A minibinder against the TIR domain-containing protein of the CD-NTase-associated protein 12/Pycsar effector family

Our target is the CD-NTase-associated protein 12/Pycsar effector protein TIR domain-containing protein from Bacteroidota.

Target sequence: MHTLLLYIQVRKSPMEVRYQNPLHQIIHQEGWSANFVTYDIDNYSESLILNQLKVAISNATEIFVLIDAEPAPNLGGVGNIVSILADKSSKVRIRLEGGHTILEKYMSVFSYQKSVVNTHEMQKIETILDKIYPK

Starting binder, our first incumbent: MSERYRDFYGNIKLADGRTYWIRVRYRRMEDATPDDVTVELDGRRLTEEEIVDLIARPDVSELVKAQLSLVLQLRERLRQ

Backbone model:
């Protein structure tokens, strides 16, 4: 029914948090059949925002997560969010940009499970992101 | 003049059968006011009464209701 597009930043300080959500390019593309709801959090996000995000995660039918991470000393509330997403991995696809030791271990757990979402729409999202984050 | 707002998008289908985009906008709390936390429906800023009315509608998804409720909670915190 509704697809949750979740952008997560892990930054070394609150002043380095960026305010452009790259997933917003996806909602402006033509030819999508999915309805999108977007969220944007970081490792300094307030509990009110995180609590409402947990409600969204519970109600979404499919979830795409883009994590943009630096090797920060802690994850703040992001650690709990990623743990909740792991419990719901059958509807979650996660892409990690940058690096963070703890988050990289979570990516390994997601990739070995057959529950990772790999729909045509999720493949389109990855194609768009490959242009934004080329390797 | 860099923008420090975050935008959450969602959509709703109203009684006319059309889909409208919701933009929930807020900024970080330490120097924000309630006017820094807003909801727009296809670019028109909504009043609190209109936000409450949307939350009460059974045809608005729980995902969008959560975003609208967040606006009311953030504004209430900022008034205190």
């Amino acid at each position: 029914m509704h697809t949750l597009l979740l952008y997560i930043q892990v930054r070394k300080s609150p002043m380095e948090v960026r305010y452009q959500n790259p997933l917003h390019q996806i909602i402006h593309q033509e030819g999508w059949s999915a309805n999108f709801v977007t969220y944007d959090i970081d490792n300094y996000s307030e509990s009110l925002i995180l609590n409402q995000l947990k409600v969204a995660i519970s109600n979404a039918t499919e979830i795409f997560v883009l994590i943009d991470a630096e090797p920060a000393p802690n994850l703040g509330g992001v650690g709990n969010i990623v743990s909740i997403l792991a419990d719901k991995s059958s509807k979650v696809r996660i892409r990690l940009e940058g690096g963070h030791t703890i988050l990289e271990k979570y990516m390994s757990v997601f990739s070995y499970q057959k529950s990772v979402v790999n729909t045509h729409e999720m493949q389109k999202i990855e194609t768009i992101l490959d242009k934004i984050y080329p390797k | 003049m860099s923008e420090r707002y975050r935008d959450f998008y969602g959509n709703i289908k109203l009684a006319d059968g059309r889909t409208y985009w919701i933009r929930v906008r807020y900024r970080r709390m330490e120097d924000a006011t309630p006017d820094d936390v807003t909801v727009e429906l296809d670019g028109r800023r909504l009043t609190e009464e209109e936000i409450v009315d949307l939350i009460a509608r059974p045809d608005v998804s729980e995902l969008v209701k959560a975003q609208l409720s967040l606006v009311l909670q953030l504004r209430e915190r900022l008034r205190q």

Every structure and outcome here is a computed prediction, with no affinity measurement behind it.

1. We begin with N11S, and computed binding goes down. On the binder's first strand, N11 hydrogen-bonds to target N35 and rests against it. Serine gives up both contacts, while its backbone pairs with that of target F36. Binder R6 also loses its packing on target Y19. The new backbone bond apparently does not repay these losses.

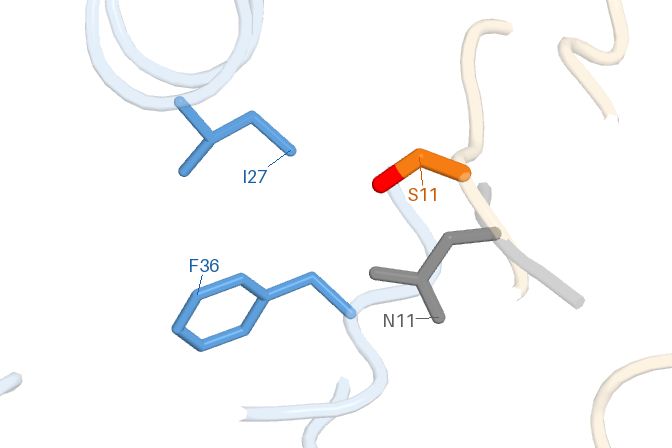
N11S near target I27 and F36, with the old binder overlaid on the new pose; in close-ups, old side chains are gray, new ones orange and target residues blue. The close-ups each come from a single predicted structure, whose polar contacts are dashed; only those that persist from model to model count as bonds in the text.

2. With R4L+W21F, the modelled interaction gets much weaker. Loop position 4 only grazes the target either way. On the second strand, W21 lies against target I27, which the smaller phenylalanine hardly reaches, and binder Q67 lets go of target V37 and the T38 backbone. Losing the broad indole ring is a plausible cause, though neither mutation is tested alone.

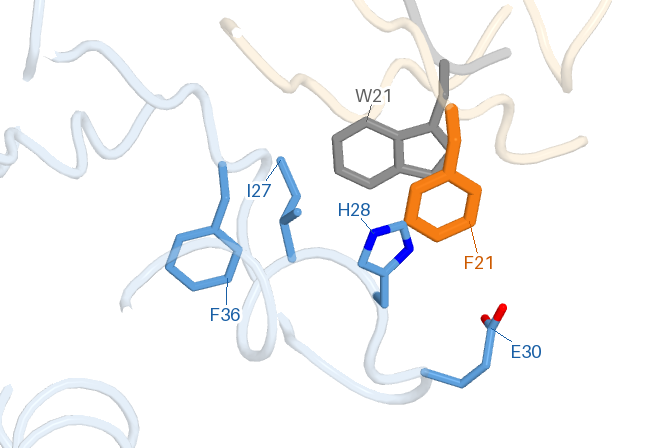
W21F with target I27, H28, E30 and F36.

3. The candidate D7H+N11P+L63D+L70T ranks far lower, and no reliable complex emerges. In the incumbent's second helix, L63 nestles among target H2, V37, A56, N59 and A60, while L70 covers target L48, I49 and Q52. Polar replacements probably suit these largely nonpolar patches badly. Proline could also disturb the first strand, whose D7 and N11 bond to target H24 and N35, so we cannot single out a cause.

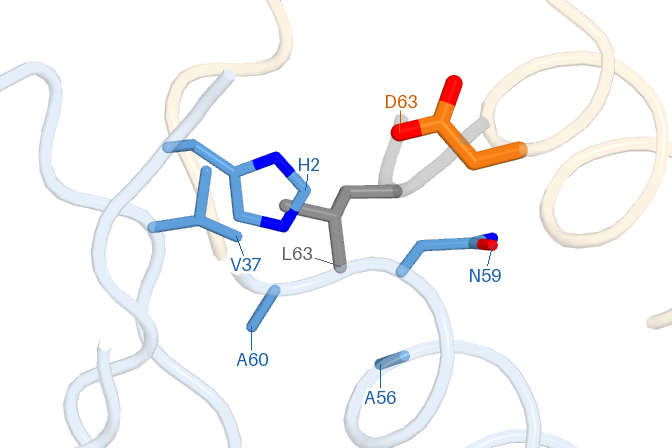
L63D with target H2, V37, A56, N59 and A60.

4. D7W+Y9G is predicted to be deleterious. Tryptophan packs against target H24, replacing the hydrogen bond from the D7 backbone. Glycine keeps the strand's backbone bonds to target T38, but has nothing to lay over target H24 and I27 as Y9 does. Binder Y26 also leaves target I49. This suggests that strand pairing needs side-chain packing around it.

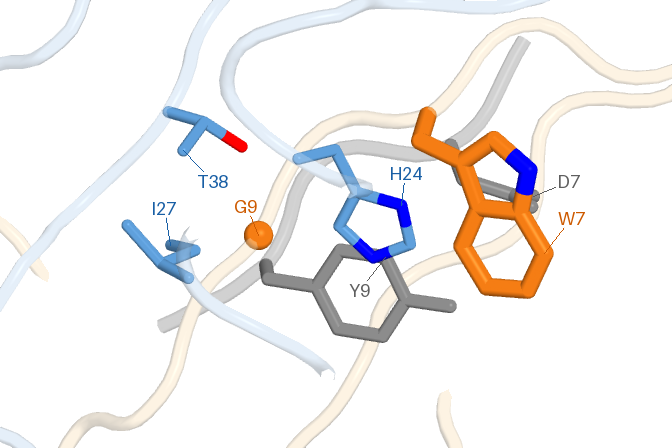
Y9G and D7W with target H24, I27 and T38.

5. For E3L+A66K, computed binding drops sharply, and the binder has no dependable placement. Both original residues are marginal contacts: loop residue E3 brushes target Y19, and A66, on the second helix, sits near target Y39, Q52 and V55. A long, charged lysine may not fit where alanine does, but we cannot separate its effect from that of E3L.

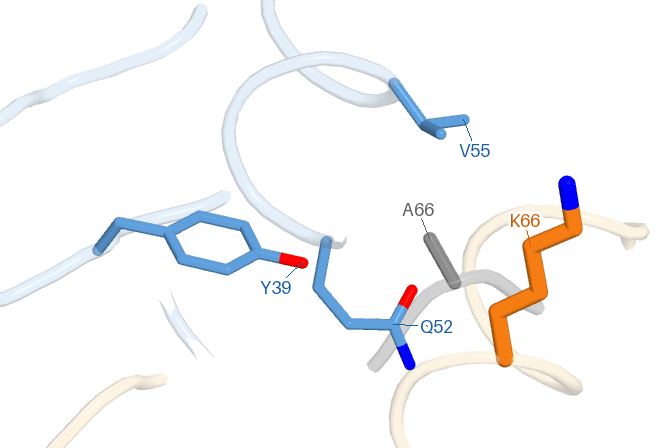
A66K with target Y39, Q52 and V55.

6. D7T+Y26S is predicted to be highly damaging. Threonine retains the backbone bond to target H24 and adds packing there, and binder W21 picks up target H28. On the second strand, however, serine makes no lasting contact where Y26 leans on target I49. That missing aromatic cover is the likelier explanation.

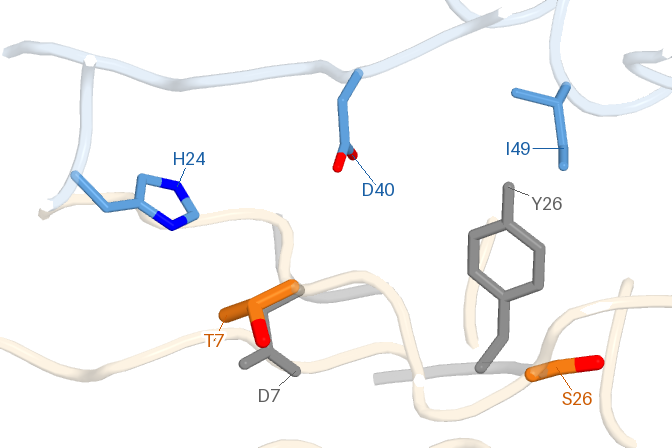
D7T and Y26S with target H24, D40 and I49.

7. R6H on its own makes the modelled interaction far weaker. From the first strand, R6 forms salt bridges with target D40 and D42 and lies against target Y19. Histidine still hydrogen-bonds to D40 and touches target I49, but the salt bridges and Y19 packing vanish, along with binder Q67's hold on target V37 and T38. This acidic patch seems to need arginine's reach and positive charge.

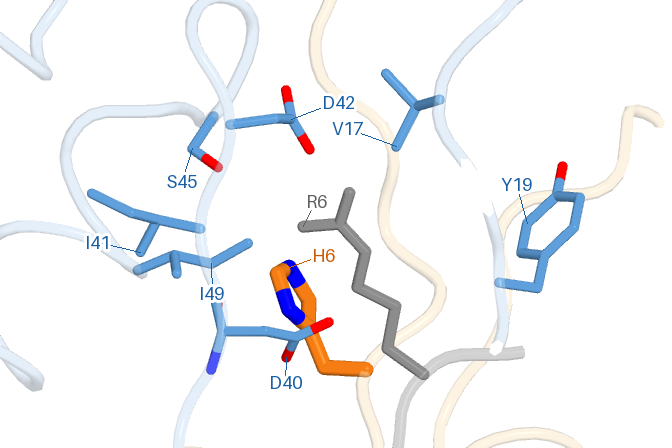
R6H with target V17, Y19, D40, I41, D42, S45 and I49.

8. V64R ranks far below the incumbent and yields no trustworthy pose. V64, on the second helix, only skims target V37, so lost contacts do not explain the result. Perhaps a bulky, charged side chain crowds the interface or upsets the binder's own packing.

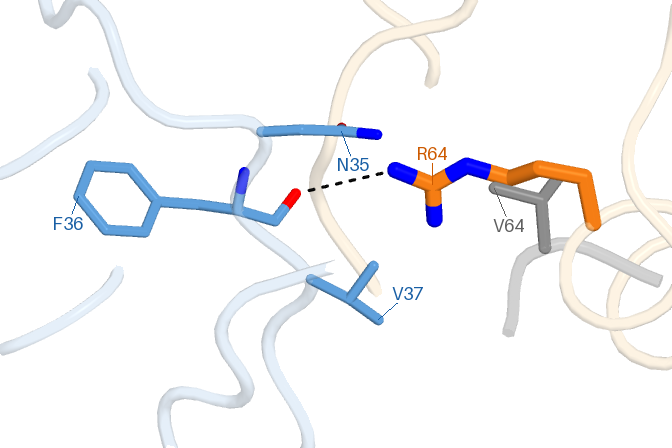
V64R with target N35, F36 and V37.

9. Next comes R4D+Y5L+L63Y+R77F, predicted to be strongly deleterious, with no convincing complex. R4 and Y5 scarcely meet the target. Tyrosine, though, may be too large and rigid for the L63 site beside target V37 and A56, and phenylalanine cannot reproduce the salt bridge from R77 to target E46. Any of the mutations could contribute.

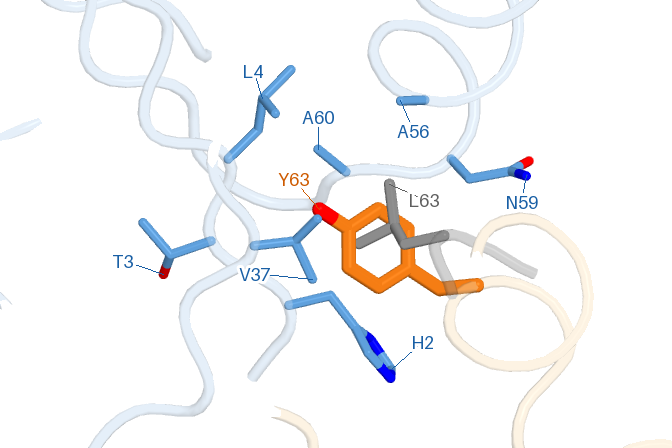
L63Y with target H2, T3, L4, V37, A56, N59 and A60.

10. With A66Q, computed binding goes down. Glutamine actually touches more than alanine does, packing on target V55 and A56 and hydrogen-bonding to the A56 backbone. Meanwhile binder L70 loses target I49. We might infer that the longer polar side chain interferes with how the helix sits.

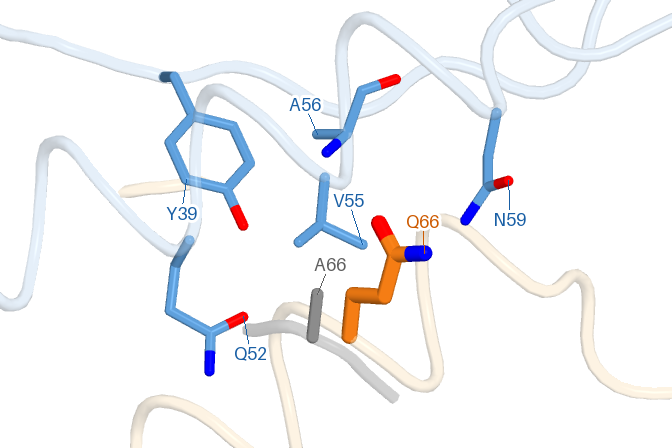
A66Q with target Y39, Q52, V55, A56 and N59.

11. L63M+S69T is predicted to be beneficial and becomes the incumbent. Methionine keeps leucine's partners, target H2, V37, A56, N59 and A60, with a more flexible nonpolar chain. Farther along the helix, T69 packs against target Q52 where serine makes no stable contact, and binder A66 settles onto Q52 too. A snugger helix is a reasonable reading, with the credit belonging to the pair.

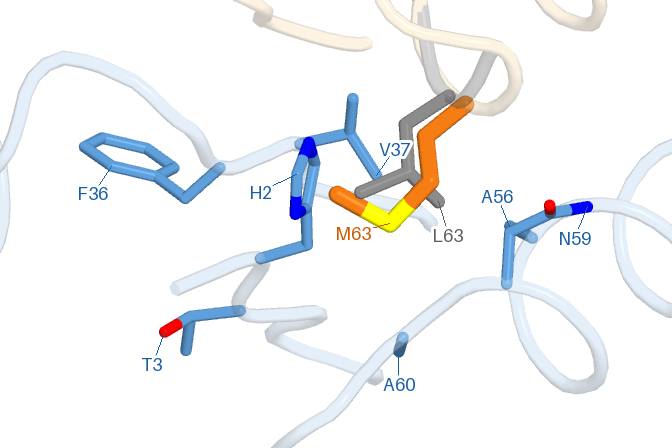
L63M with target H2, T3, F36, V37, A56, N59 and A60.

12. F8D+L70F ranks much lower, leaving the binding pose unresolved. In the incumbent, strand residue F8 rests on target Y39, D40 and I49, and L70 on target L48, I49 and Q52. Aspartate would remove nonpolar surface and bring a negative charge near D40, while phenylalanine might overfill the leucine site. Either could be responsible.

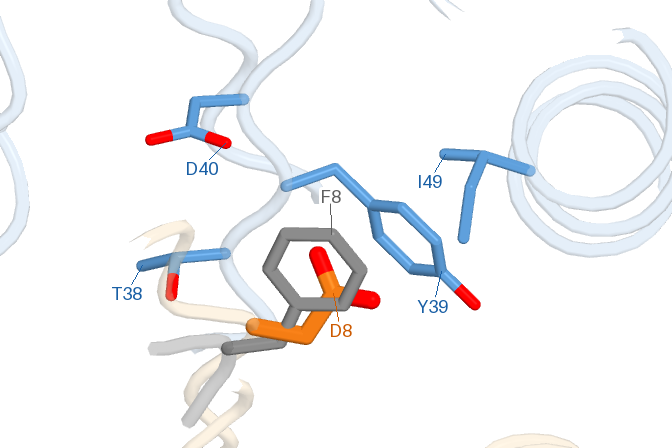
F8D with target T38, Y39, D40 and I49.

13. With I12V, the modelled interaction gets stronger, and we carry the mutation forward. Neither side chain at this first-strand position stays in contact with the target, and binder D7 even loses its backbone bond to target H24. The contacts do not account for the gain, which may come from packing within the binder.

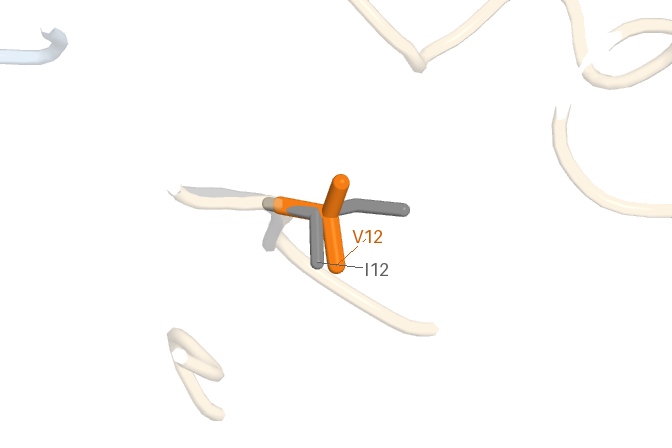
I12V, with no target residue close enough to be drawn.

14. For F8L+L41R, computed binding falls steeply, and no credible pose is found. Leucine offers a smaller nonpolar side chain where F8 meets target Y39, D40 and I49. L41, on the third strand, has no regular target partner, so arginine there might act by disturbing the binder's fold. This candidate alone cannot distinguish the two effects.

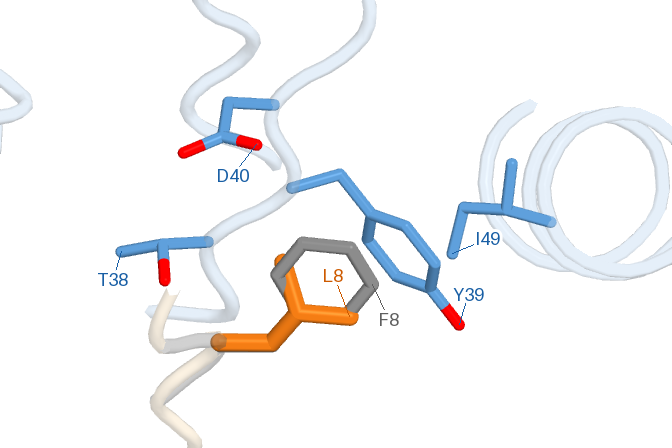
F8L with target T38, Y39, D40 and I49.

15. A66E is predicted to be very damaging. Like the incumbent's alanine, the glutamate residue packs on target Q52 and V55, and it adds hydrogen bonds to Q52, through its backbone, and to target N59. Binder M63 gains target L4, but binder E62 loses N59. As with glutamine, extra bonds bring no benefit, possibly because a polar group is costly in this tight space.

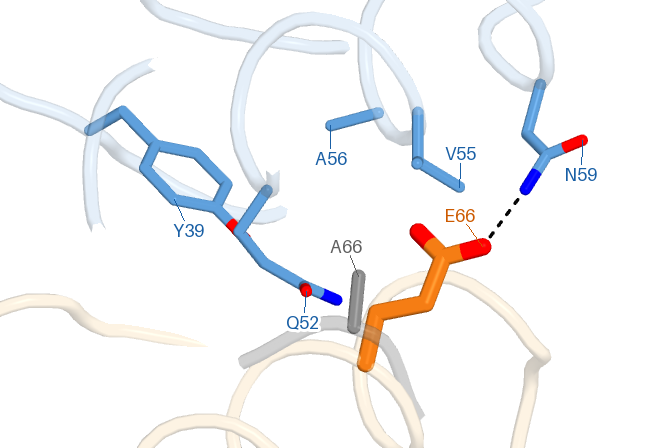
A66E with target Y39, Q52, V55, A56 and N59.

16. F8L+V52R+S61P+E62P ranks higher and takes over as incumbent. L8 keeps only target Y39 from phenylalanine's partners, and binder position 52, in the first helix, remains out of contact. P61 packs on target H2, which serine only brushes, while P62 preserves the contact with target N59. The prolines may stiffen the entry to the second helix, though no mutation is isolated. Since leucine is accommodated here, L41R becomes the likelier problem in candidate 14.

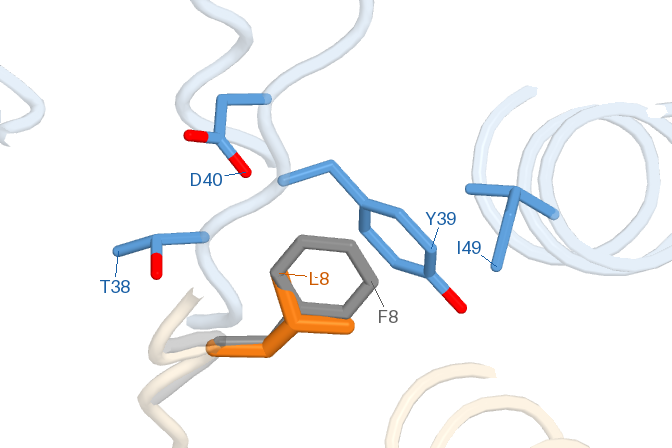
F8L with target T38, Y39, D40 and I49.

17. With G10S+R28K+A66D+Q73M, the modelled interaction gets weaker. Loop residue R28 packs on and hydrogen-bonds to target Y19 and forms a salt bridge with target D42; lysine sustains none of this despite its matching charge. M73 keeps target L48 but drops glutamine's bond to target Q52. D66 trades packing on target Q52 and V55 for hydrogen bonds to Q52 and N59. S10 gains target V37, while binder Q67 loses it. Together, the losses seem to outweigh the gains.

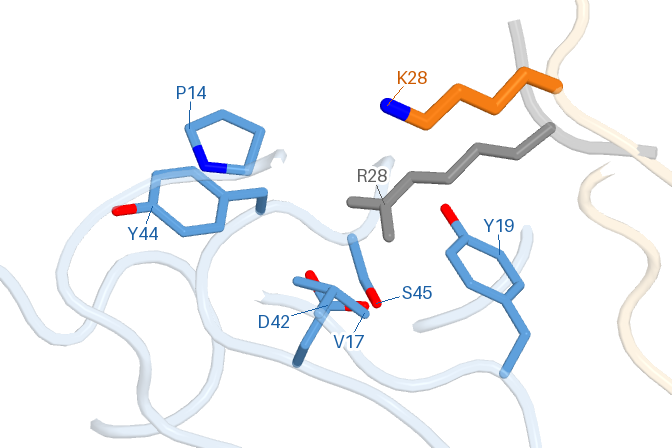
R28K with target P14, V17, Y19, D42, Y44 and S45.

18. Y5R+A66P is predicted to be neutral, and the incumbent stays. Position 5 remains at the fringe of target Y19. Proline keeps alanine's packing on target Q52 and V55 and reaches target A56, which binder M63 relinquishes. Binder D7 and Q67 gain backbone bonds to target H24 and Y39, respectively. A compact, nonpolar residue appears to fit position 66 better than the polar ones we have seen.

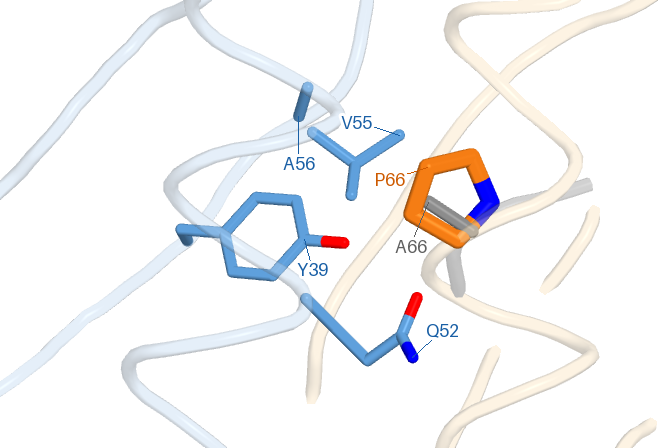
A66P with target Y39, Q52, V55 and A56.

The best design is therefore candidate 16, carrying F8L+I12V+V52R+S61P+E62P+L63M+S69T. It ranks far above the starting binder, and its interface is predicted with confidence.

Final binder: MSERYRDLYGNVKLADGRTYWIRVRYRRMEDATPDDVTVELDGRRLTEEEIRDLIARPDVPPMVKAQLTLVLQLRERLRQ

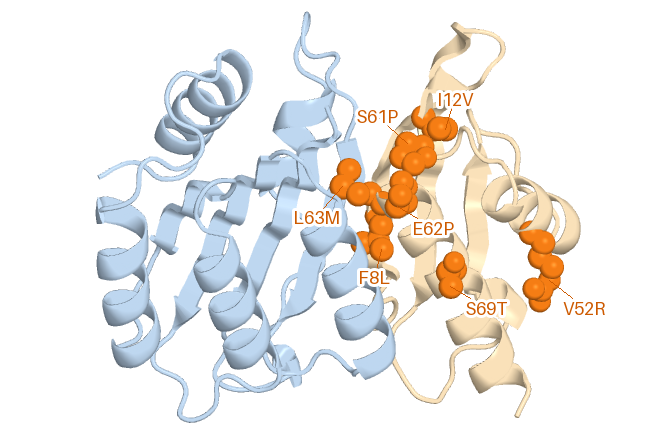
The whole final complex, with the target pale blue, the binder pale orange and side chains that differ from the start as orange spheres.

So what does this target want? The predictions favor a binder strand paired with the target backbone, through Y9 at target T38 and N11 at target F36. Around it they favor large aromatics: binder Y9 and W21 over target I27 and its neighbours, and Y26 on target I49. Position 8 can be phenylalanine or, in the final background, leucine against target Y39. Arginine is preferred at binder positions 6 and 28, facing target Y19 and the acidic D40 and D42 patch.

Along the second helix, the predictions favor methionine or leucine at 63 beside target V37 and A56, a compact nonpolar residue at 66, and leucine at 70 against target L48 and I49. The best design also has prolines at 61 and 62, Q67 bonded to the target T38 backbone, T69 and Q73 at target Q52, L74 on target L48, and R77 paired with target E46, although their individual contributions are untested. Valine is favored at 12, away from the interface.

The predictions argue against shortening R6 or N11, placing arginine at 64, or putting polar side chains at 66, even when they add hydrogen bonds. With less certainty, because the mutations come in groups, they also discourage shrinking the aromatics at 9, 21 and 26, using polar or aromatic residues at 63 and 70, and introducing charge at 8 or 41.